The target is a transcriptional coactivator p15/PC4 family protein from Bradyrhizobium.

Target sequence: MTETARFNSRRSRQQRYREDALAGRLDVASDPAFATSPGDPLAEPRVVFQMWRGRQRTECIRLTISRLNGKAIGDLRIFFVTPTGHMQASKKGVAFSIEKLPDIRKALEKAEVIAIELDLIEAAP

Starting minibinder: SNDSSKKALKKFKKLHKAFLKEAKKEGASKKALKLLKKAGKAGEKSIKKNDDEDPEEIYSLFVLITAILIAAKNDDDVVVSGWDDD

The two are predicted to dock like this:
Amino acid sequence: MTETARFNSRRSRQQRYREDALAGRLDVASDPAFATSPGDPLAEPRVVFQMWRGRQRTECIRLTISRLNGKAIGDLRIFFVTPTGHMQASKKGVAFSIEKLPDIRKALEKAEVIAIELDLIEAAP
Amino acid sequence: SNDSSKKALKKFKKLHKAFLKEAKKEGASKKALKLLKKAGKAGEKSIKKNDDEDPEEIYSLFVLITAILIAAKNDDDVVVSGWDDD
Repeated sequence: MTETARFNSRRSRQQRYREDALAGRLDVASDPAFATSPGDPLAEPRVVFQMWRGRQRTECIRLTISRLNGKAIGDLRIFFVTPTGHMQASKKGVAFSIEKLPDIRKALEKAEVIAIELDLIEAAP
Repeated sequence: SNDSSKKALKKFKKLHKAFLKEAKKEGASKKALKLLKKAGKAGEKSIKKNDDEDPEEIYSLFVLITAILIAAKNDDDVVVSGWDDD
């Protein structure tokens, strides 16, 4: 924690920890903050969808749902393929409370209308 | 080609401007608007830098980021990384 950040509230430190965990800069398997109860449907992160980027398929955009500090969160993040063939989370992403899904859905509906109006996609019949 | 990249960039700039306007209308926080501006600039650089890549992937990512930022009504509801560190 930098000297400037020391003046900031406890929330700011928790936010940075959350960012590091979601970016894969922390070993979450051994971290008690990511511990789950037996039978928890989010004991393992769940990949909701992914979309490959580029012809080489070395990066993808993933939406996952996971448990962090007891709360269900969604995470939209860029993942990349390591030289050993494993998928790894990048630090570029957005995490959100899963409770926001209905509002995100409404925002996506508006975004689709805008994209159609700008002729970026075709309207579905 | 340069013409294809210029056309894609022009369309992306229109999308970015429209999404900033919509985000303001929907009451997005100051932090969310800053991040949307930074994400838009990053998208423009990506389209310029990668002339052979399909810009639709950049459009899709930007749409998803924008929707999340609009849905997050206050600064504590969303955590964004990498885009604001540029």

Every structure and binding effect described here is a computational prediction, not a measurement.

## G82Y in a loop

The first variant puts tyrosine in place of the binder's G82. The starting design has no reliable placement on the target, so the glycine has no contacts to report. For binding, G82Y is predicted to be inconsequential. The placement stays uncertain, and the starting design is kept.

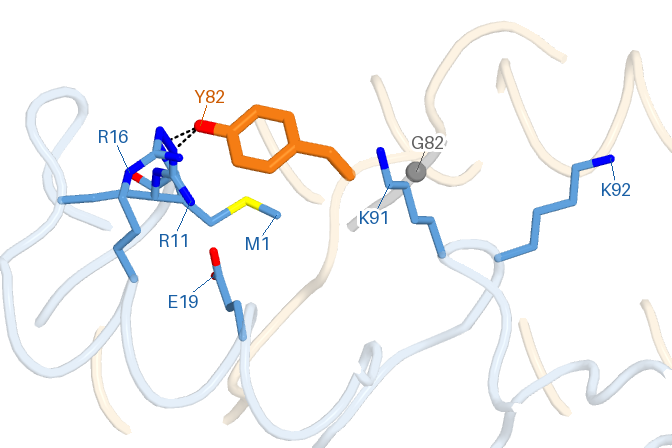
G82Y near target R11, R16, K91 and K92, with the old side chain in gray, the new one in orange and target residues in blue. These views use one predicted model apiece and draw its polar contacts as dashes; the text follows the consensus of the predictions, so the two can differ.

## E57D in the third helix

Binder E57, also without assignable contacts, becomes aspartate. The predicted call: essentially no effect on binding. The binder still has no settled position, so shortening the side chain while keeping its charge seems to solve nothing. The change is set aside.

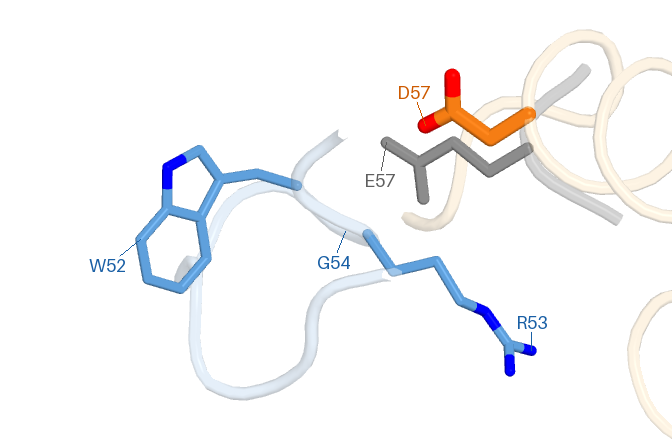
E57D with target W52, R53 and G54.

## E57F in the third helix

The same glutamate now becomes phenylalanine. Judged against the starting design, the modelled effect on binding is an improvement. A defined complex emerges, with F57 resting against target M51, W52, R53, C60 and I61. This patch offers plenty of nonpolar surface, which an aromatic ring can probably cover better than either acidic side chain. This variant becomes the best design so far.

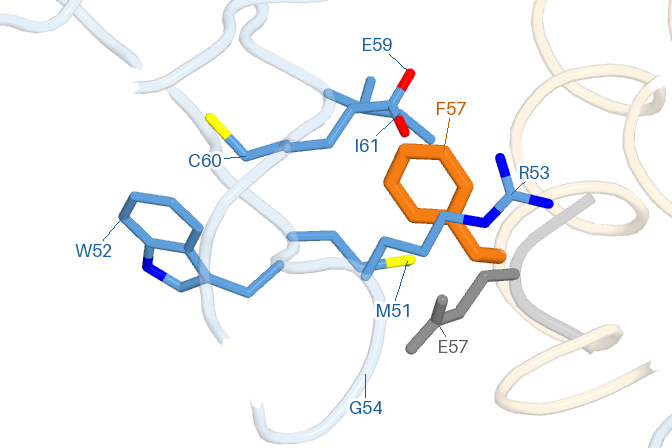
E57F with target M51, W52, R53, C60 and I61.

## S60K in the third helix

Binder S60, which touches target M51, is replaced by lysine. S60K is predicted to benefit binding and is carried forward.

K60 still touches M51, and the differences show up elsewhere. Binder E56 and Y59 now reach target I121, and binder V63 meets target A111, while binder E26 loses some close contact with target K110. The longer side chain may help seat the helix, though its own contacts don't explain the gain.

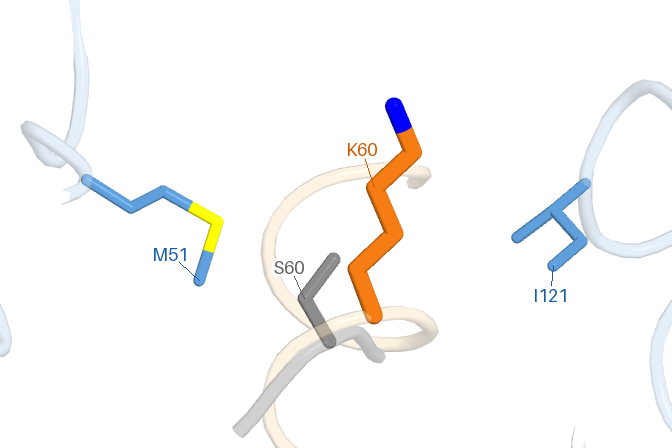
S60K with target M51 and I121.

## Y59L in the third helix

Binder Y59 lies against target L120 and I121, and this variant swaps it for leucine. The predicted call: sharply reduced binding, so tyrosine stays.

L59 makes no lasting contact with the target. Binder E56, F57 and V63 also lose touch with target I121, M51 and A111, respectively. Leucine is hydrophobic, but it may lack the reach and broad face that hold this stretch of helix in place.

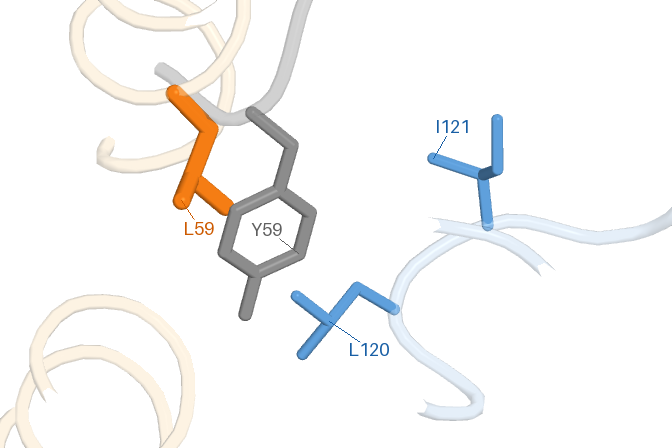
Y59L with target L120 and I121.

## E53I in a loop

Binder E53 has no consistent contact with the target, and here it becomes isoleucine. Against the best design so far, the computed effect on binding is a large reduction, and the change is dropped. The binder can no longer be placed with confidence. Direct contacts offer no explanation, although the loop may prefer a polar residue, or the negative charge may help from a distance.

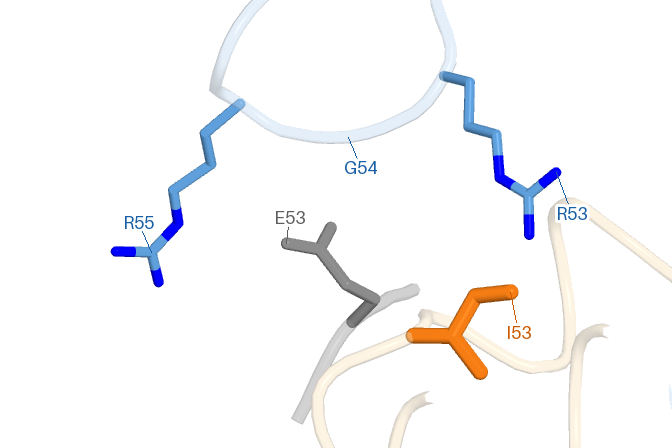
E53I laid onto the earlier design's pose, with target R53, G54 and R55.

## E56I in the third helix

Binder E56 touches target I121 and forms a hydrogen bond to the backbone of target E122. Changing it to isoleucine is predicted to be very harmful to binding, and the complex loses its defined arrangement. Isoleucine might seem a natural partner for I121, but its side chain cannot form hydrogen bonds, which is a likely reason for the loss. E56 is retained.

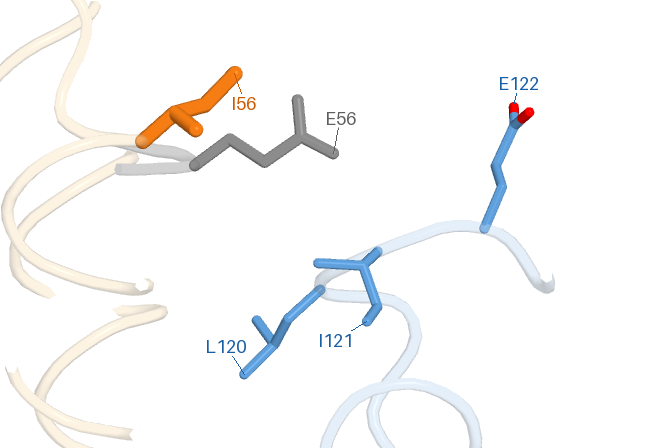
E56I with target L120, I121 and E122.

## L15V in the first helix

Binder L15 nestles among target A115, L118 and L120, where a target helix gives way to a loop. This variant shortens it to valine. The predicted call: much weaker binding, with no dependable placement. Valine probably falls short of this hydrophobic cluster, and its branching near the backbone is less suited to a helix. Leucine stays.

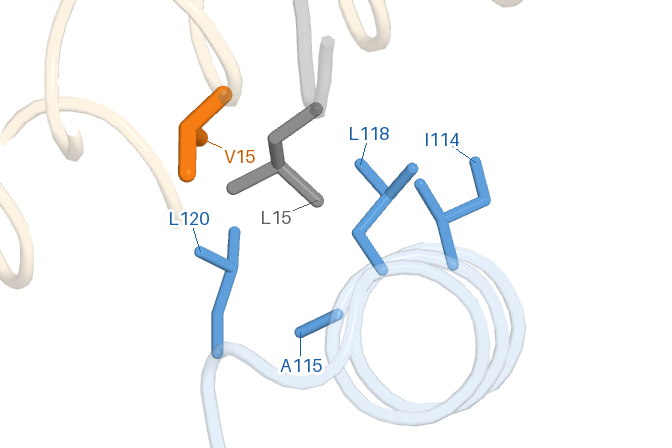
L15V with target A115, L118 and L120.

## E26V in the first helix

Binder E26, which forms a salt bridge with target K110, becomes valine. Relative to the best design so far, the expected effect on binding is a reduction. V26 only grazes K110, and binder E56 loses its contact with target I121. The missing charge pair is the likeliest cause, and the glutamate is kept.

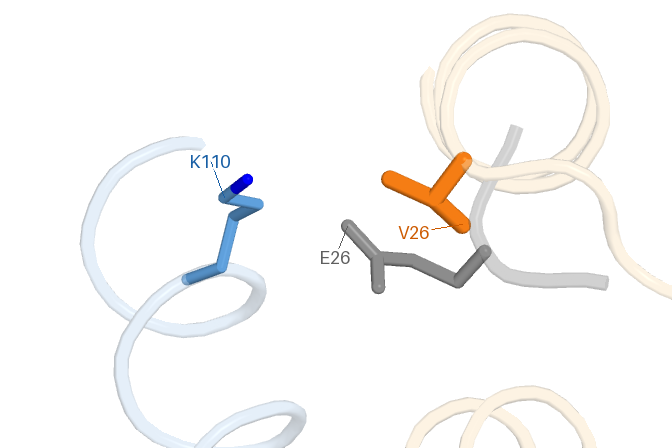
E26V with target K110.

## L61F in the third helix

Binder L61, whose only steady partner is target I61, is enlarged to phenylalanine. For binding, L61F is predicted to be highly beneficial, making this the best design so far.

The ring keeps I61 and extends to target L76, R77, I78 and K92. Binder I65 gains target L76 and V94, and binder V78 also meets V94, while binder Y59 and W83 give up target I121 and I78, respectively. Phenylalanine seems to fill space over the target's strands that leaves leucine with little to hold, helping its neighbors settle too.

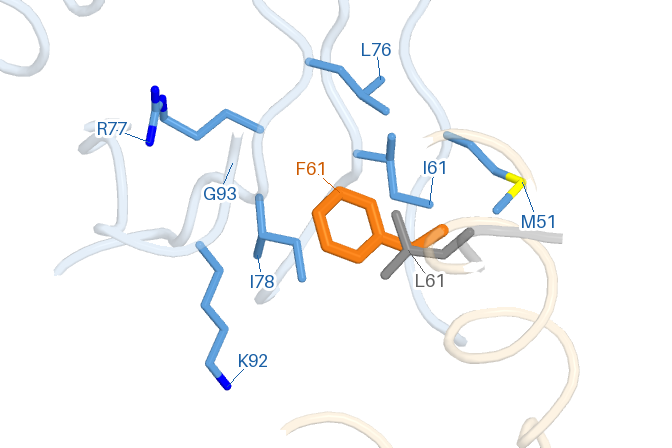
L61F with target I61, L76, R77, I78 and K92.

## I65K in the third helix

Binder I65 now sits against target L76 and V94, and this variant makes it lysine. The predicted call: a steep drop in binding, with the binder's position left unresolved. Burying a charge against those hydrocarbon side chains is probably too costly. Isoleucine remains.

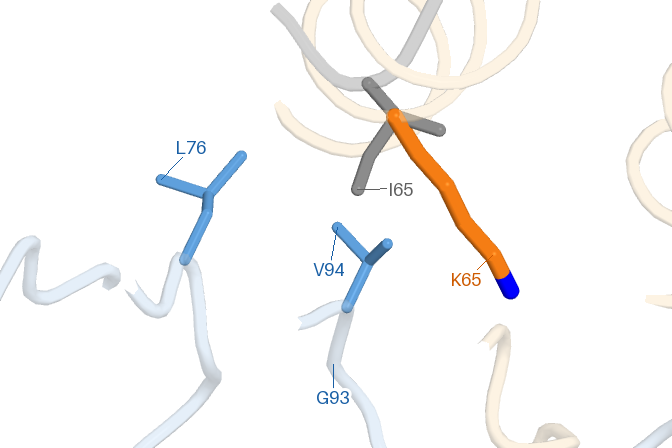
I65K with target L76, G93 and V94.

## V63W in the third helix

Binder V63, in contact with target A111, becomes tryptophan. Compared with the best design so far, modelled binding is reduced, and the change is not kept.

W63 does make more contacts, touching target L108, A111, E112 and I121 and hydrogen bonding to the L108 backbone. Binder F57 also gains target I78, but binder L15 loses target A115. The bulky ring may nudge the helices out of their fit, at a cost the added contacts don't repay.

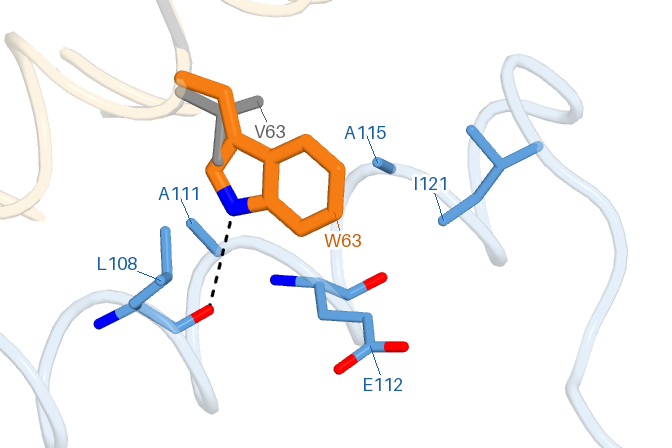
V63W with target L108, A111, E112 and I121.

## L64I in the third helix

Binder L64 spans L76 on a target strand and L108 on a target helix. Swapping it for isoleucine is predicted to harm binding. I64 keeps L76 but lets go of L108, and new contacts from binder D54 to target R53 and G54 fail to compensate. The two side chains are the same size, so shape probably matters here. Leucine is retained.

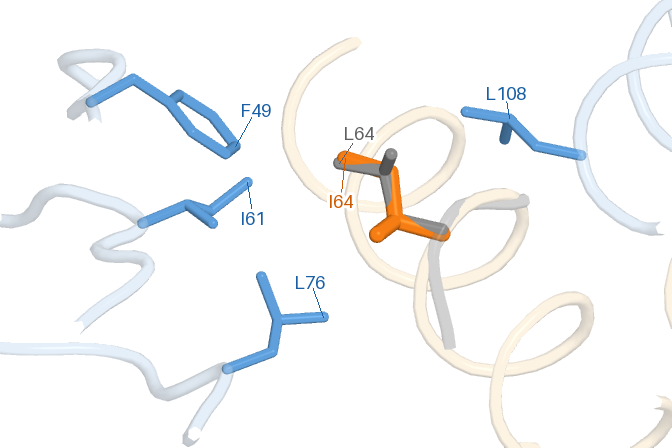
L64I with target F49, I61, L76 and L108.

## V79Y in the strand

Binder V79 touches target A95 and pairs with it through a backbone hydrogen bond. Here it becomes tyrosine. The predicted call: no appreciable change in binding. Y79 preserves both interactions and adds target Q15 and F96. The backbone pairing may be what counts, since either residue can supply it. The design keeps valine.

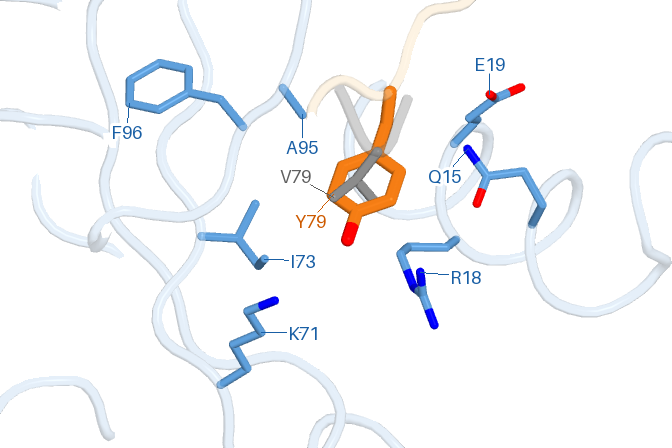
V79Y with target Q15, A95 and F96.

## F19L in the first helix

Binder F19, which leans on target A111 and I114, becomes leucine. Against the best design so far, the computed effect on binding is about neutral, so F19 stays.

L19 touches the same residues, suggesting that this spot has no special need for a ring. Elsewhere, binder E53, D54 and F57 pick up contacts with target R53, G54 and I78, respectively, while binder V78 loses target V94.

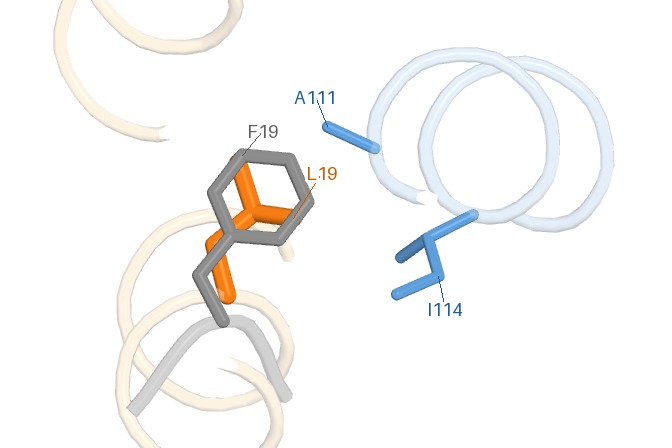
F19L with target A111 and I114.

## I70E in the third helix

Binder I70 rests on A107 in a target helix, and this variant substitutes glutamate. I70E is predicted to be severely harmful to binding, leaving no trustworthy placement. Alanine's methyl group offers nothing to a negative charge, so glutamate likely trades a hydrophobic contact for the penalty of shedding water. The change is discarded.

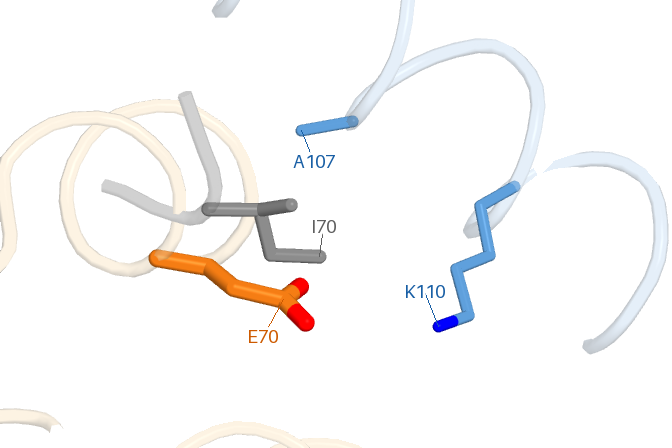
I70E with target A107 and K110.

## F57A in the third helix

Binder F57 covers target M51, W52, R53, E59, C60 and I61, and this variant trims it to alanine. The predicted call: reduced binding, so phenylalanine stays.

A57 touches only R53, and a new hydrogen bond from the backbone of binder S46 to that arginine doesn't make up the difference. Taken with the glutamate and aspartate results, this suggests the patch rewards a large nonpolar surface.

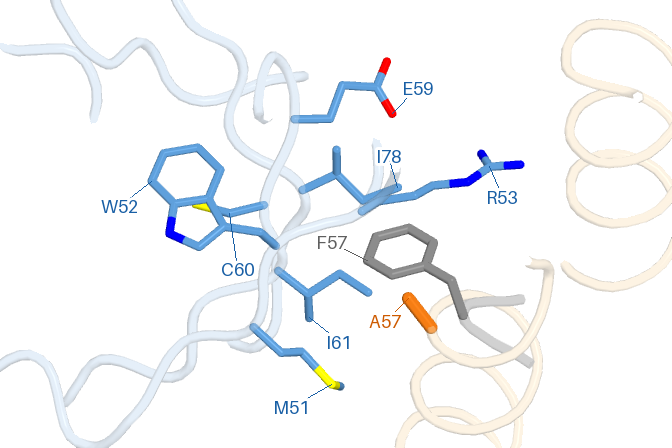
F57A with target M51, W52, R53, E59, C60 and I61.

## What this target wants

The best design overall carries E57F, S60K and L61F. It has a confidently modelled interface and is predicted to bind far better than the start.

Final sequence: SNDSSKKALKKFKKLHKAFLKEAKKEGASKKALKLLKKAGKAGEKSIKKNDDEDPEFIYKFFVLITAILIAAKNDDDVVVSGWDDD

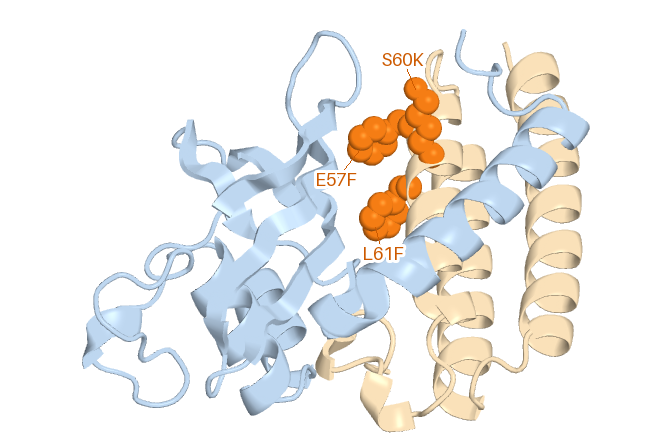
The final complex, with the target in pale blue, the binder in pale orange and the side chains that differ from the start as orange spheres.

The predictions favor a largely hydrophobic third helix bridging the target's strands and its helix. Aromatic rings suit binder position 57, over target M51 through R53, and position 61, over target I61, L76 and I78. Binder Y59 appears to need its size beside target L120, and lysine beats serine at 60. Farther along, the preferred binder residues are a compact valine at 63, leucine at 64, and isoleucines at 65 and 70.

In the binder's first helix, the predictions favor leucine at 15, either phenylalanine or leucine at 19, and an acidic residue at 26 facing target K110. The binder's strand pairs its backbone with target A95 and accepts valine or tyrosine at 79. The final model also has salt bridges from binder K11, D52 and D77 to target D119, R53 and K100, respectively, though no variant tests them.

For predicted binding, the changes to avoid are charges at binder positions 65 and 70, tryptophan at 63, smaller side chains at 15, 57 and 59, and isoleucine at 64. The binder glutamates at 26, 53 and 56 also fare better than their hydrophobic replacements, so extra nonpolar surface seems to help only where it fits.